# Mutating a nanobody against a RelE/ParE family toxin

The target is a type II toxin-antitoxin system RelE/ParE family toxin from the Rhizobium/Agrobacterium group.

Target sequence: MGKTADLPAKSTGNPSSTICAAAFKPVGEYRLRPAAEQDLREIWAYGTQRWSHEQAERYLNLLFDKFEEIAAFPDSGEDVSWIKRDYRRRRVGVHMIFYRKLDLAIIDIIRVLHERMDVERQLD

Starting nanobody, numbered sequentially along the chain: EVQLVESGGGLVQAGGSLRLFCAASGFTVSNYIMAWLRQAPGKRREWVALIFSSGITIYADSVKDRFTISRDNAKNTVSLQMNSLKPEDTAIYFCARYGGARRGLWGQGTQVTVSS

Folding the sequences together gives this model.
Amino acid sequence: MGKTADLPAKSTGNPSSTICAAAFKPVGEYRLRPAAEQDLREIWAYGTQRWSHEQAERYLNLLFDKFEEIAAFPDSGEDVSWIKRDYRRRRVGVHMIFYRKLDLAIIDIIRVLHERMDVERQLD
Amino acid sequence: EVQLVESGGGLVQAGGSLRLFCAASGFTVSNYIMAWLRQAPGKRREWVALIFSSGITIYADSVKDRFTISRDNAKNTVSLQMNSLKPEDTAIYFCARYGGARRGLWGQGTQVTVSS
Repeated sequence: MGKTADLPAKSTGNPSSTICAAAFKPVGEYRLRPAAEQDLREIWAYGTQRWSHEQAERYLNLLFDKFEEIAAFPDSGEDVSWIKRDYRRRRVGVHMIFYRKLDLAIIDIIRVLHERMDVERQLD
Repeated sequence: EVQLVESGGGLVQAGGSLRLFCAASGFTVSNYIMAWLRQAPGKRREWVALIFSSGITIYADSVKDRFTISRDNAKNTVSLQMNSLKPEDTAIYFCARYGGARRGLWGQGTQVTVSS
């Protein structure tokens, strides 16, 4: 049997309930730091100047979808603890989402930075 | 139990105004991104306005300068003031919470109909 590199197995040998439970995975929460909220506002403003409003809306929705995905699979992003302890990052389009786990159920979205900018910036 | 209940919809003449309300229970609105979305017949659901936890707001271009999203943290409500209404604003309007299950928390919606 092949292995999938997706999900951490939290196996205890105890069967969870039925197939219905497996189909309804837990959904974690996310919260944005004020700086990340401002990042999203700036991304929206830039997008409406350069693209159609429809394209800018699709991109913002893509970001929200990715936040939800990160909250569901918090270990899926690249570990960047060399930048700052417990930080992870995940790419979306031309942006990089920086986040950390606040606890098992809540993701703290720290910044959403253009991919060129995060190489040269301190996150503190 | 978490719940959102929209109210304030109705029939209005073009150029008129309405105020929608969204009452939240089971959670604190100021901890989340809250939004108004709308869906017209035969069209996909689109966002209208967002209010971030910090109070920053973003609007769809089609409603900018006509609609205002706000919240009342003491009453745990979000509202949408809609001015200068146009027939193309006719839709079911939904209040939504972001930051948890994306599909999981919205109300039944409230119908807004703008006649010409």

All structures and binding effects described here are computed predictions, not experimental results.

1. Q: The nanobody's Tyr59 (CDR2) grazes target Trp44, while its Arg102 (CDR3) has no lasting contact. What do Y59M and R102Y do?

A: Predicted affinity is essentially unchanged, so the starting sequence remains the working design. Met59 still grazes Trp44, and Tyr102 rests against target Lys25. The nanobody shifts and its Tyr32 loses a hydrogen bond to target Glu29, perhaps offsetting the new contact.

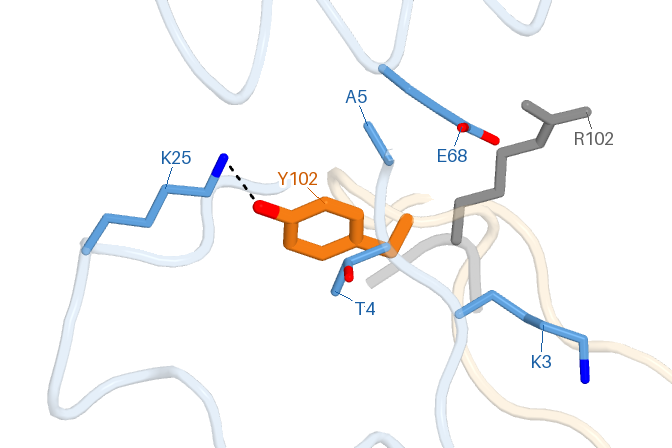
R102Y near target Lys25 and Glu68, with the old binder overlaid on the new pose, the old side chain gray, the new one orange and target residues blue. Each close-up shows one of several predicted models, with close polar atoms joined by dashes; the text goes by what most predictions agree on, which may be fewer bonds.

2. Q: Gly99 in CDR3 makes a backbone-to-backbone hydrogen bond with target Tyr30. What happens when G99N accompanies R102Y?

A: Predicted affinity decreases sharply. Asn99 loses that bond and Tyr102 finds no partner. The nanobody moves, gaining contacts with target Leu32 and Asn61 but losing hydrogen bonds to Glu57 and His53. Since R102Y was tolerated in design 1, the likelier cause is a side chain at 99 disturbing the close backbone pairing.

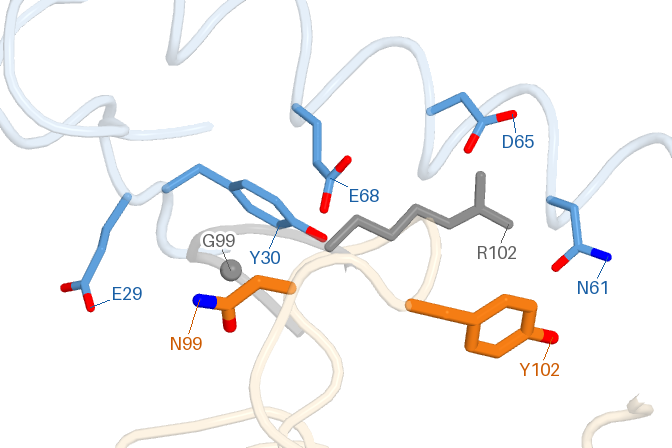
G99N and R102Y with target Glu29, Tyr30 and Glu68.

3. Q: Phe52 (CDR2) lies against target Glu37 and Leu40, and Tyr98 (CDR3) against target Phe64. How does F52Y with Y98V fare?

A: The predicted effect is strongly negative, and the complex cannot be modelled reliably. A hydroxyl may fit poorly beside Leu40, or valine may cover too little of Phe64.

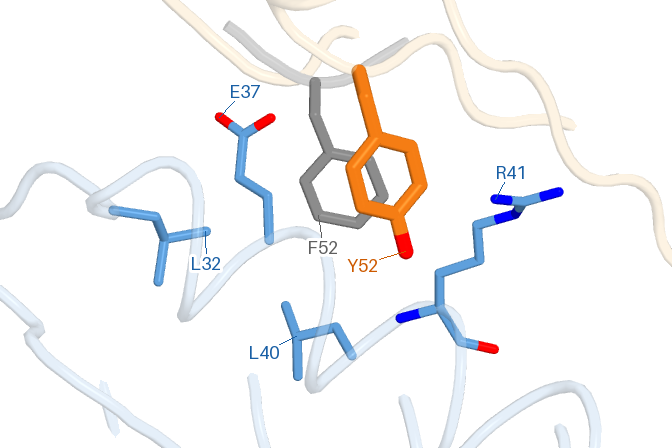
F52Y beside target Leu32, Glu37, Leu40 and Arg41.

4. Q: Next to Phe52, the backbone of CDR2's Ser53 hydrogen-bonds to target Glu37. What follows from F52H and S53Y?

A: Predicted affinity decreases greatly, with no dependable binding arrangement. Histidine is more polar than phenylalanine and tyrosine much bulkier than serine, so either could unsettle the loop.

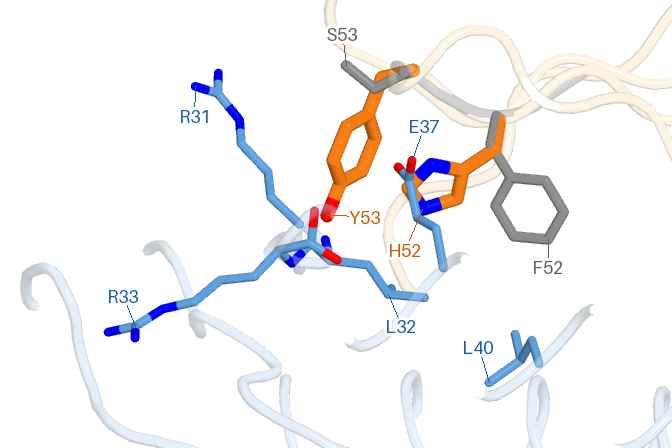
F52H and S53Y overlaid on the earlier pose, near target Arg33, Glu37 and Leu40.

5. Q: Can F52R and Y98W replace the rings that meet target Glu37, Leu40 and Phe64?

A: The predicted effect is strongly negative, and the nanobody's placement becomes uncertain. Arginine could in principle pair with Glu37, but it brings charge beside hydrophobic Leu40, and tryptophan may be too large.

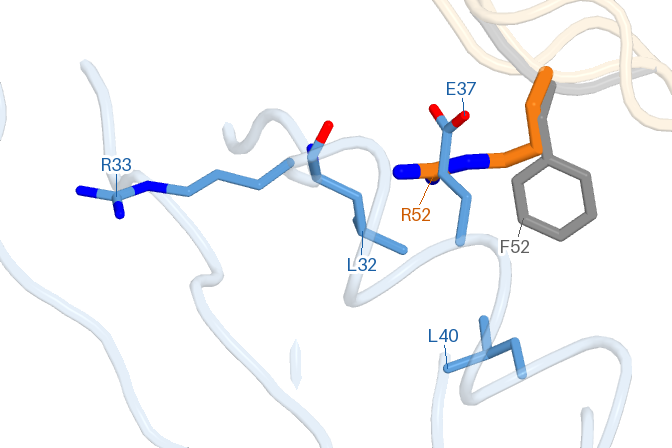
F52R overlaid on the earlier pose, near target Leu32, Glu37 and Leu40.

6. Q: Gly100 in CDR3 brushes target Gly28 and Glu29. What if G100Q is combined with F52Y, at the Glu37 and Leu40 contact?

A: There is a large decrease in predicted affinity and no trustworthy structure. F52Y has now fared badly with different partners, which casts suspicion on its hydroxyl, though glutamine could also crowd CDR3.

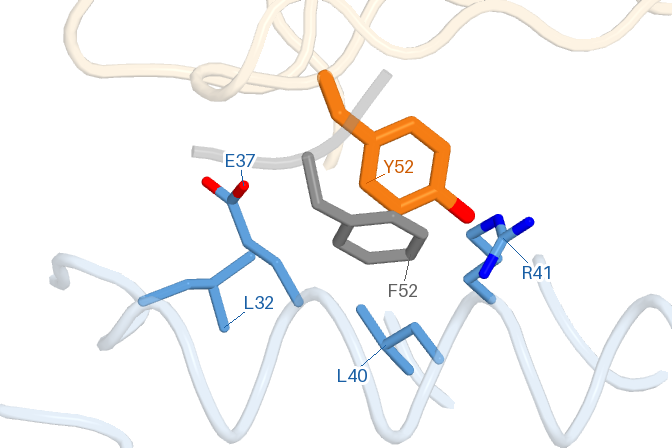
F52Y with target Leu32, Glu37, Leu40 and Arg41.

7. Q: Ile56 (CDR2) contacts target Glu37, Gln38 and Arg41, on the helix that Phe52 also touches. What do F52L and I56V do?

A: Predicted affinity decreases steeply, and no clear binding mode emerges. Both replacements are hydrophobic but smaller, suggesting that this surface needs filling as well as nonpolar chemistry.

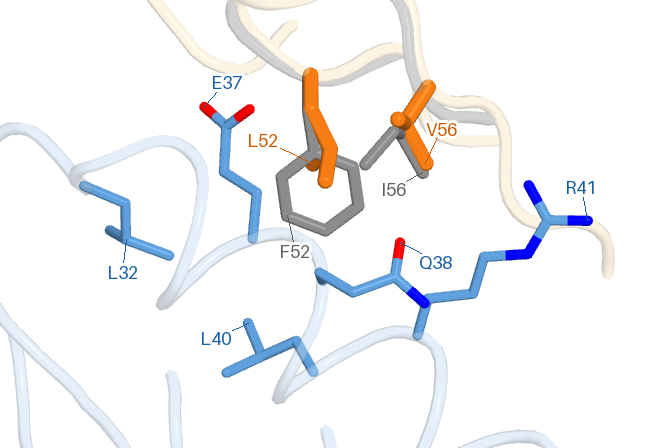
F52L and I56V overlaid on the earlier pose, near target Glu37, Leu40 and Arg41.

8. Q: Asn31 (CDR1) only skims target Arg31, as Gly100 skims target Gly28 and Glu29. What is the effect of N31S and G100S?

A: The predicted effect is positive, and this becomes the working design. Ser31 makes no lasting contact, while Ser100 lightly touches target Val27 through Tyr30 and Glu68. The nanobody's Ala101 now pairs its backbone with Gly28 and nestles against Ala71, although framework Trp47 loses a backbone hydrogen bond to target Glu57. A better seated CDR3 may explain the gain, but neither mutation is tested alone.

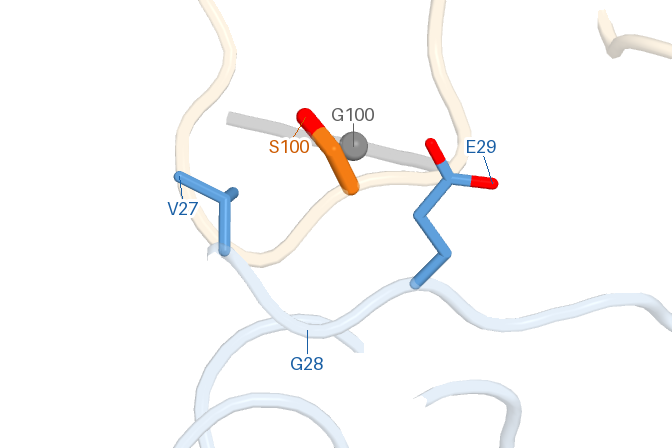
G100S beside target Val27, Gly28 and Glu29.

9. Q: Ser54 (CDR2) hydrogen-bonds to target Glu37 through both backbone and side chain, and Gly104 (CDR3) has no regular partner. What about S54T and G104R?

A: Predicted affinity increases, and both mutations join the working design. Thr54 keeps the bonds and adds contact with target Pro34. Arg104 forms salt bridges with target Asp65 and Glu68, while neighboring Arg103 lets go of those residues and Tyr32 loses its bond to target Glu29. Position 104 may present a positive charge to this acidic patch more effectively.

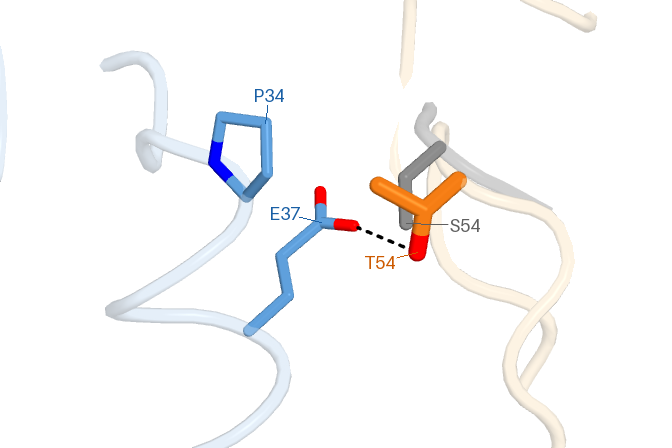
S54T beside target Pro34 and Glu37.

10. Q: Ile33 (CDR1) sits against target Leu32 and Phe64, and Ser100 lies lightly along target residues 27 to 30. How do I33N and S100K fare?

A: The predicted effect is strongly negative, leaving no reliable complex. Asparagine brings a polar amide to a hydrophobic patch, and lysine may be too long for a site that accepts glycine or serine.

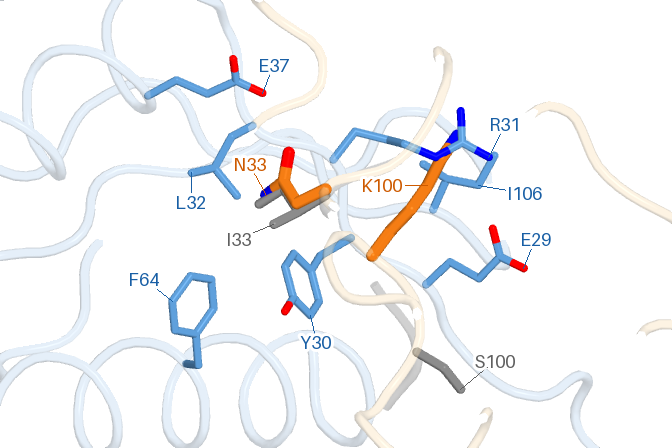
I33N and S100K overlaid on the earlier pose, near target Glu29, Leu32 and Phe64.

11. Q: Thr54 touches target Pro34 and bonds to Glu37, while CDR3's Ala101 fits against target Gly28, Ala71 and Ala72. What do T54L and A101Y change?

A: Predicted affinity decreases. Leu54 keeps its packing and backbone bond but has no hydroxyl for Glu37. Tyr101 keeps the Gly28 pairing and reaches Val27 but leaves Ala71. The nanobody shifts, and its Ile56 parts from target Gln38. The missing hydroxyl or the added bulk could be responsible.

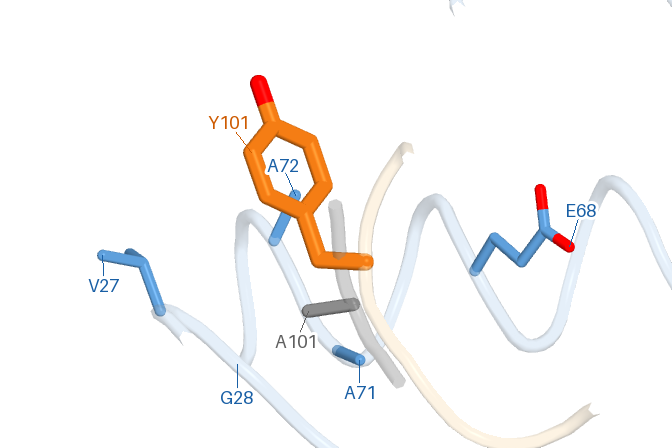
A101Y near target Val27, Gly28, Ala71 and Ala72, with the old binder overlaid on the new pose.

12. Q: Tyr59 now makes a backbone hydrogen bond to target Trp44, and Tyr98 still meets target Phe64. What results from Y59F and Y98T?

A: Predicted affinity decreases by a wide margin. Phe59 merely grazes target Trp44 and His53, and Thr98 still touches Phe64. The nanobody gains contacts with target Arg41 and Glu29, but its Thr54 loses hold of Pro34 and Glu37. Because position 59 tolerated methionine, losing the ring at 98 is the likelier cause.

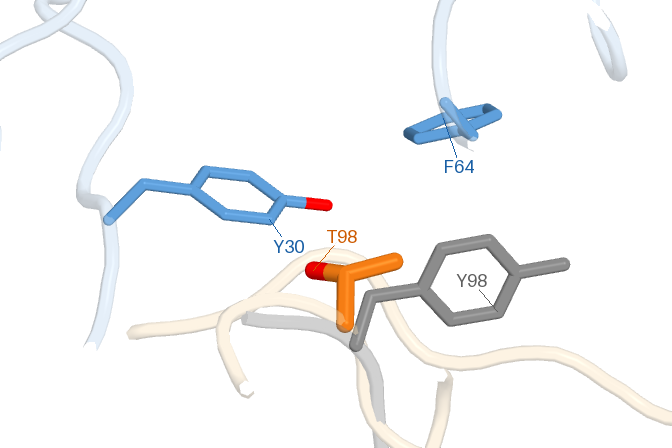
Y98T beside target Tyr30 and Phe64.

13. Q: Ser53 now bonds to target Glu37 through side chain and backbone. What happens with S53D, together with Y98W at the Phe64 contact?

A: The predicted effect is strongly negative, with no settled placement. Aspartate would be expected to repel Glu37, and tryptophan at 98 is again a suspect.

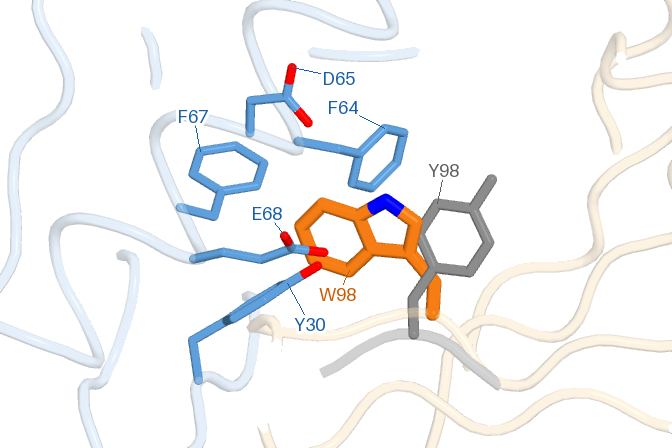
Y98W overlaid on the earlier pose, near target Tyr30, Phe64 and Glu68.

14. Q: Ile33 contacts target Leu32 and Phe64, and Thr54 contacts target Pro34 and Glu37. What do I33M and the reversion T54S do?

A: Predicted affinity holds about level, and the working design stays. Met33 keeps both hydrophobic partners, and Ser54 keeps the Glu37 bonds without reaching Pro34. Phe52 gains target Leu32, while Gly99 loses a backbone bond to target Tyr30. Preserving the chemistry at each site seems sufficient.

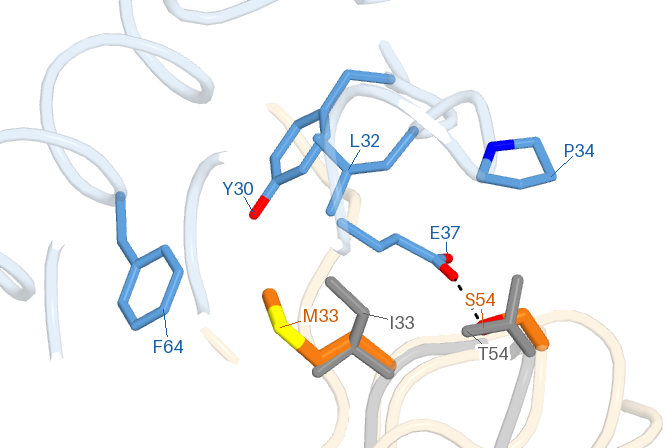
I33M and T54S with target Leu32, Pro34, Glu37 and Phe64.

15. Q: Ser53 hydrogen-bonds to target Glu37, whereas CDR3's Arg103 no longer has a steady partner. What is the effect of S53P and R103G?

A: Predicted affinity increases, making this the working design. Pro53 gives up the hydrogen bonds and only skims Glu37, and Gly103 skims target Glu68. The nanobody's Asp61 and Arg102 gain contacts with target Thr48 and Val27 respectively, while Ile56 leaves Gln38. These contacts do not clearly explain the gain. Proline may stiffen CDR2, or glycine may let CDR3 settle.

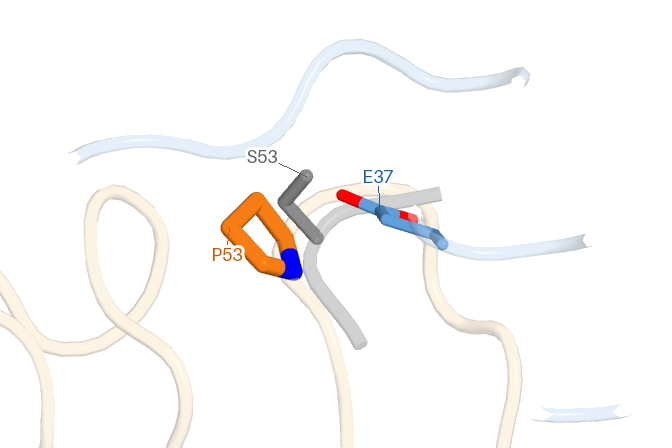
S53P beside target Glu37.

16. Q: Tyr32 (CDR1) now leans on and hydrogen-bonds to target Glu29, and Tyr59 bonds through its backbone to target Trp44. What follows from Y32H and Y59A?

A: The predicted effect is neutral, and neither mutation is kept. His32 loses Glu29, suggesting that this contact is dispensable. Ala59 retains the Trp44 bond, which needs no particular side chain.

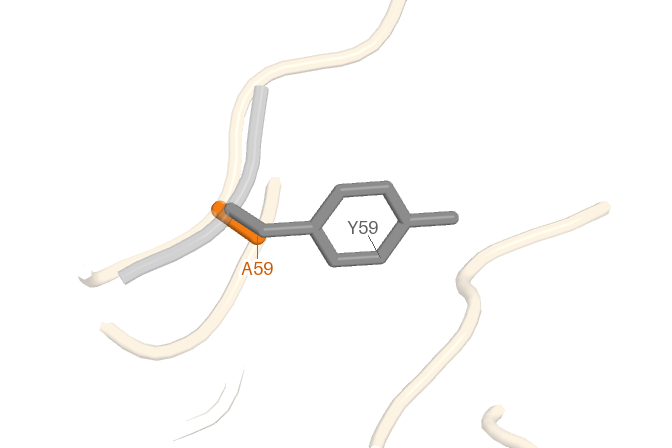
Y59A, with no target residue close enough to be drawn.

17. Q: Leu50 (CDR2) and Tyr98 both press against target Phe64. How do L50F and Y98F fare?

A: Predicted affinity stays about the same, so the working design is retained. Both phenylalanines contact Phe64, and Arg104 adds a hydrogen bond to target Asn61. Position 98 apparently needs its six-membered ring more than its hydroxyl.

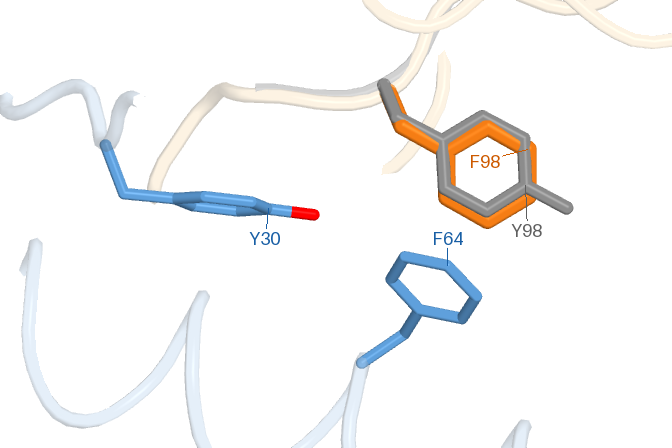
Y98F beside target Tyr30 and Phe64.

18. Q: Phe52 rests on target Glu37 and Leu40, and Gly99 pairs with the backbone of target Tyr30. What do F52K and G99L do?

A: Predicted affinity decreases drastically, and the complex cannot be placed with confidence. Lysine puts charge near Leu40, and leucine may obstruct the backbone pairing, as asparagine seemed to.

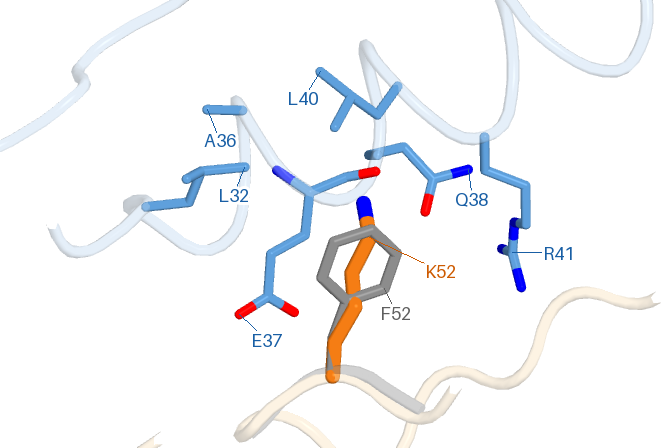
F52K overlaid on the earlier pose, near target Leu32, Glu37 and Leu40.

19. Q: In CDR2, Ile56 touches target Arg41, and Ile58 touches Arg41 and Trp44. What happens with I56Y and I58Y?

A: The predicted effect is negative. Both tyrosines keep those contacts, Tyr58 adds a hydrogen bond to the Arg41 backbone, and Phe52 reaches target Phe64. However, the nanobody's Trp47 and Tyr59 lose backbone bonds to target Glu57 and Trp44 respectively. The larger rings may push this edge of the interface apart.

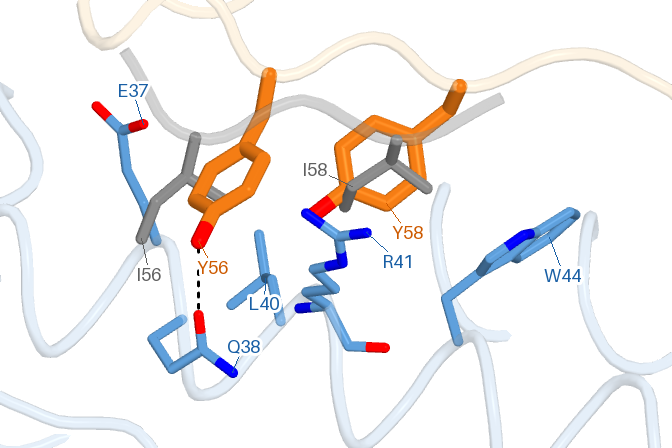
I56Y and I58Y near target Glu37, Arg41 and Trp44.

Design 15 is the best overall, carrying N31S, S53P, S54T, G100S, R103G and G104R. Its interface is modelled with confidence, and its predicted affinity is far above that of the start.

Final sequence: EVQLVESGGGLVQAGGSLRLFCAASGFTVSSYIMAWLRQAPGKRREWVALIFPTGITIYADSVKDRFTISRDNAKNTVSLQMNSLKPEDTAIYFCARYGSARGRLWGQGTQVTVSS

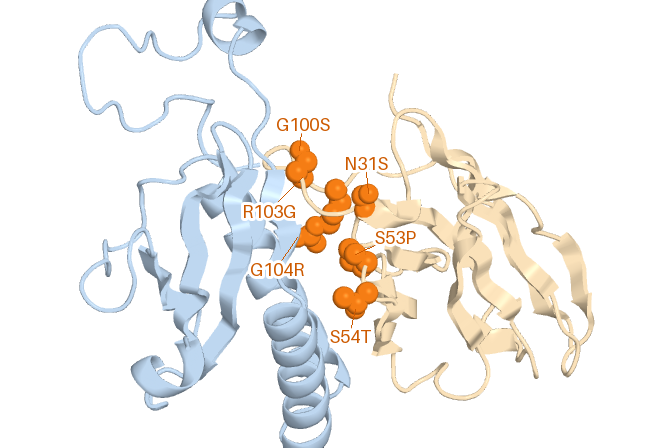
The final complex, with the target pale blue, the nanobody pale orange and side chains that differ from the start as orange spheres.

Since the mutations came in pairs, preferences at single positions are inferences. The predictions favor a hydrophobic center: nanobody Phe52 against target Glu37 and Leu40, with Tyr or Phe at 98, Ile or Met at 33, and Leu or Phe at 50 around target Phe64. Trp47, Ile56 and Ile58 cover the adjoining surface, including target Arg41 and Trp44.

Around that center, they favor Thr or Ser at 54 for target Glu37, proline at 53 together with glycine at 103, and Arg104 for target Asp65 and Glu68. Small residues at 99 to 101, ideally Gly-Ser-Ala, appear to let CDR3 pair with the target backbone at Gly28 and Tyr30. Positions 32 and 59 look more forgiving.

The predictions argue against replacing Phe52 or Gly99, placing Val, Thr or Trp at 98, and introducing a polar residue at 33 or an acid at 53. They also disfavor large side chains at 53, 54, 100 or 101, and tyrosines at both 56 and 58.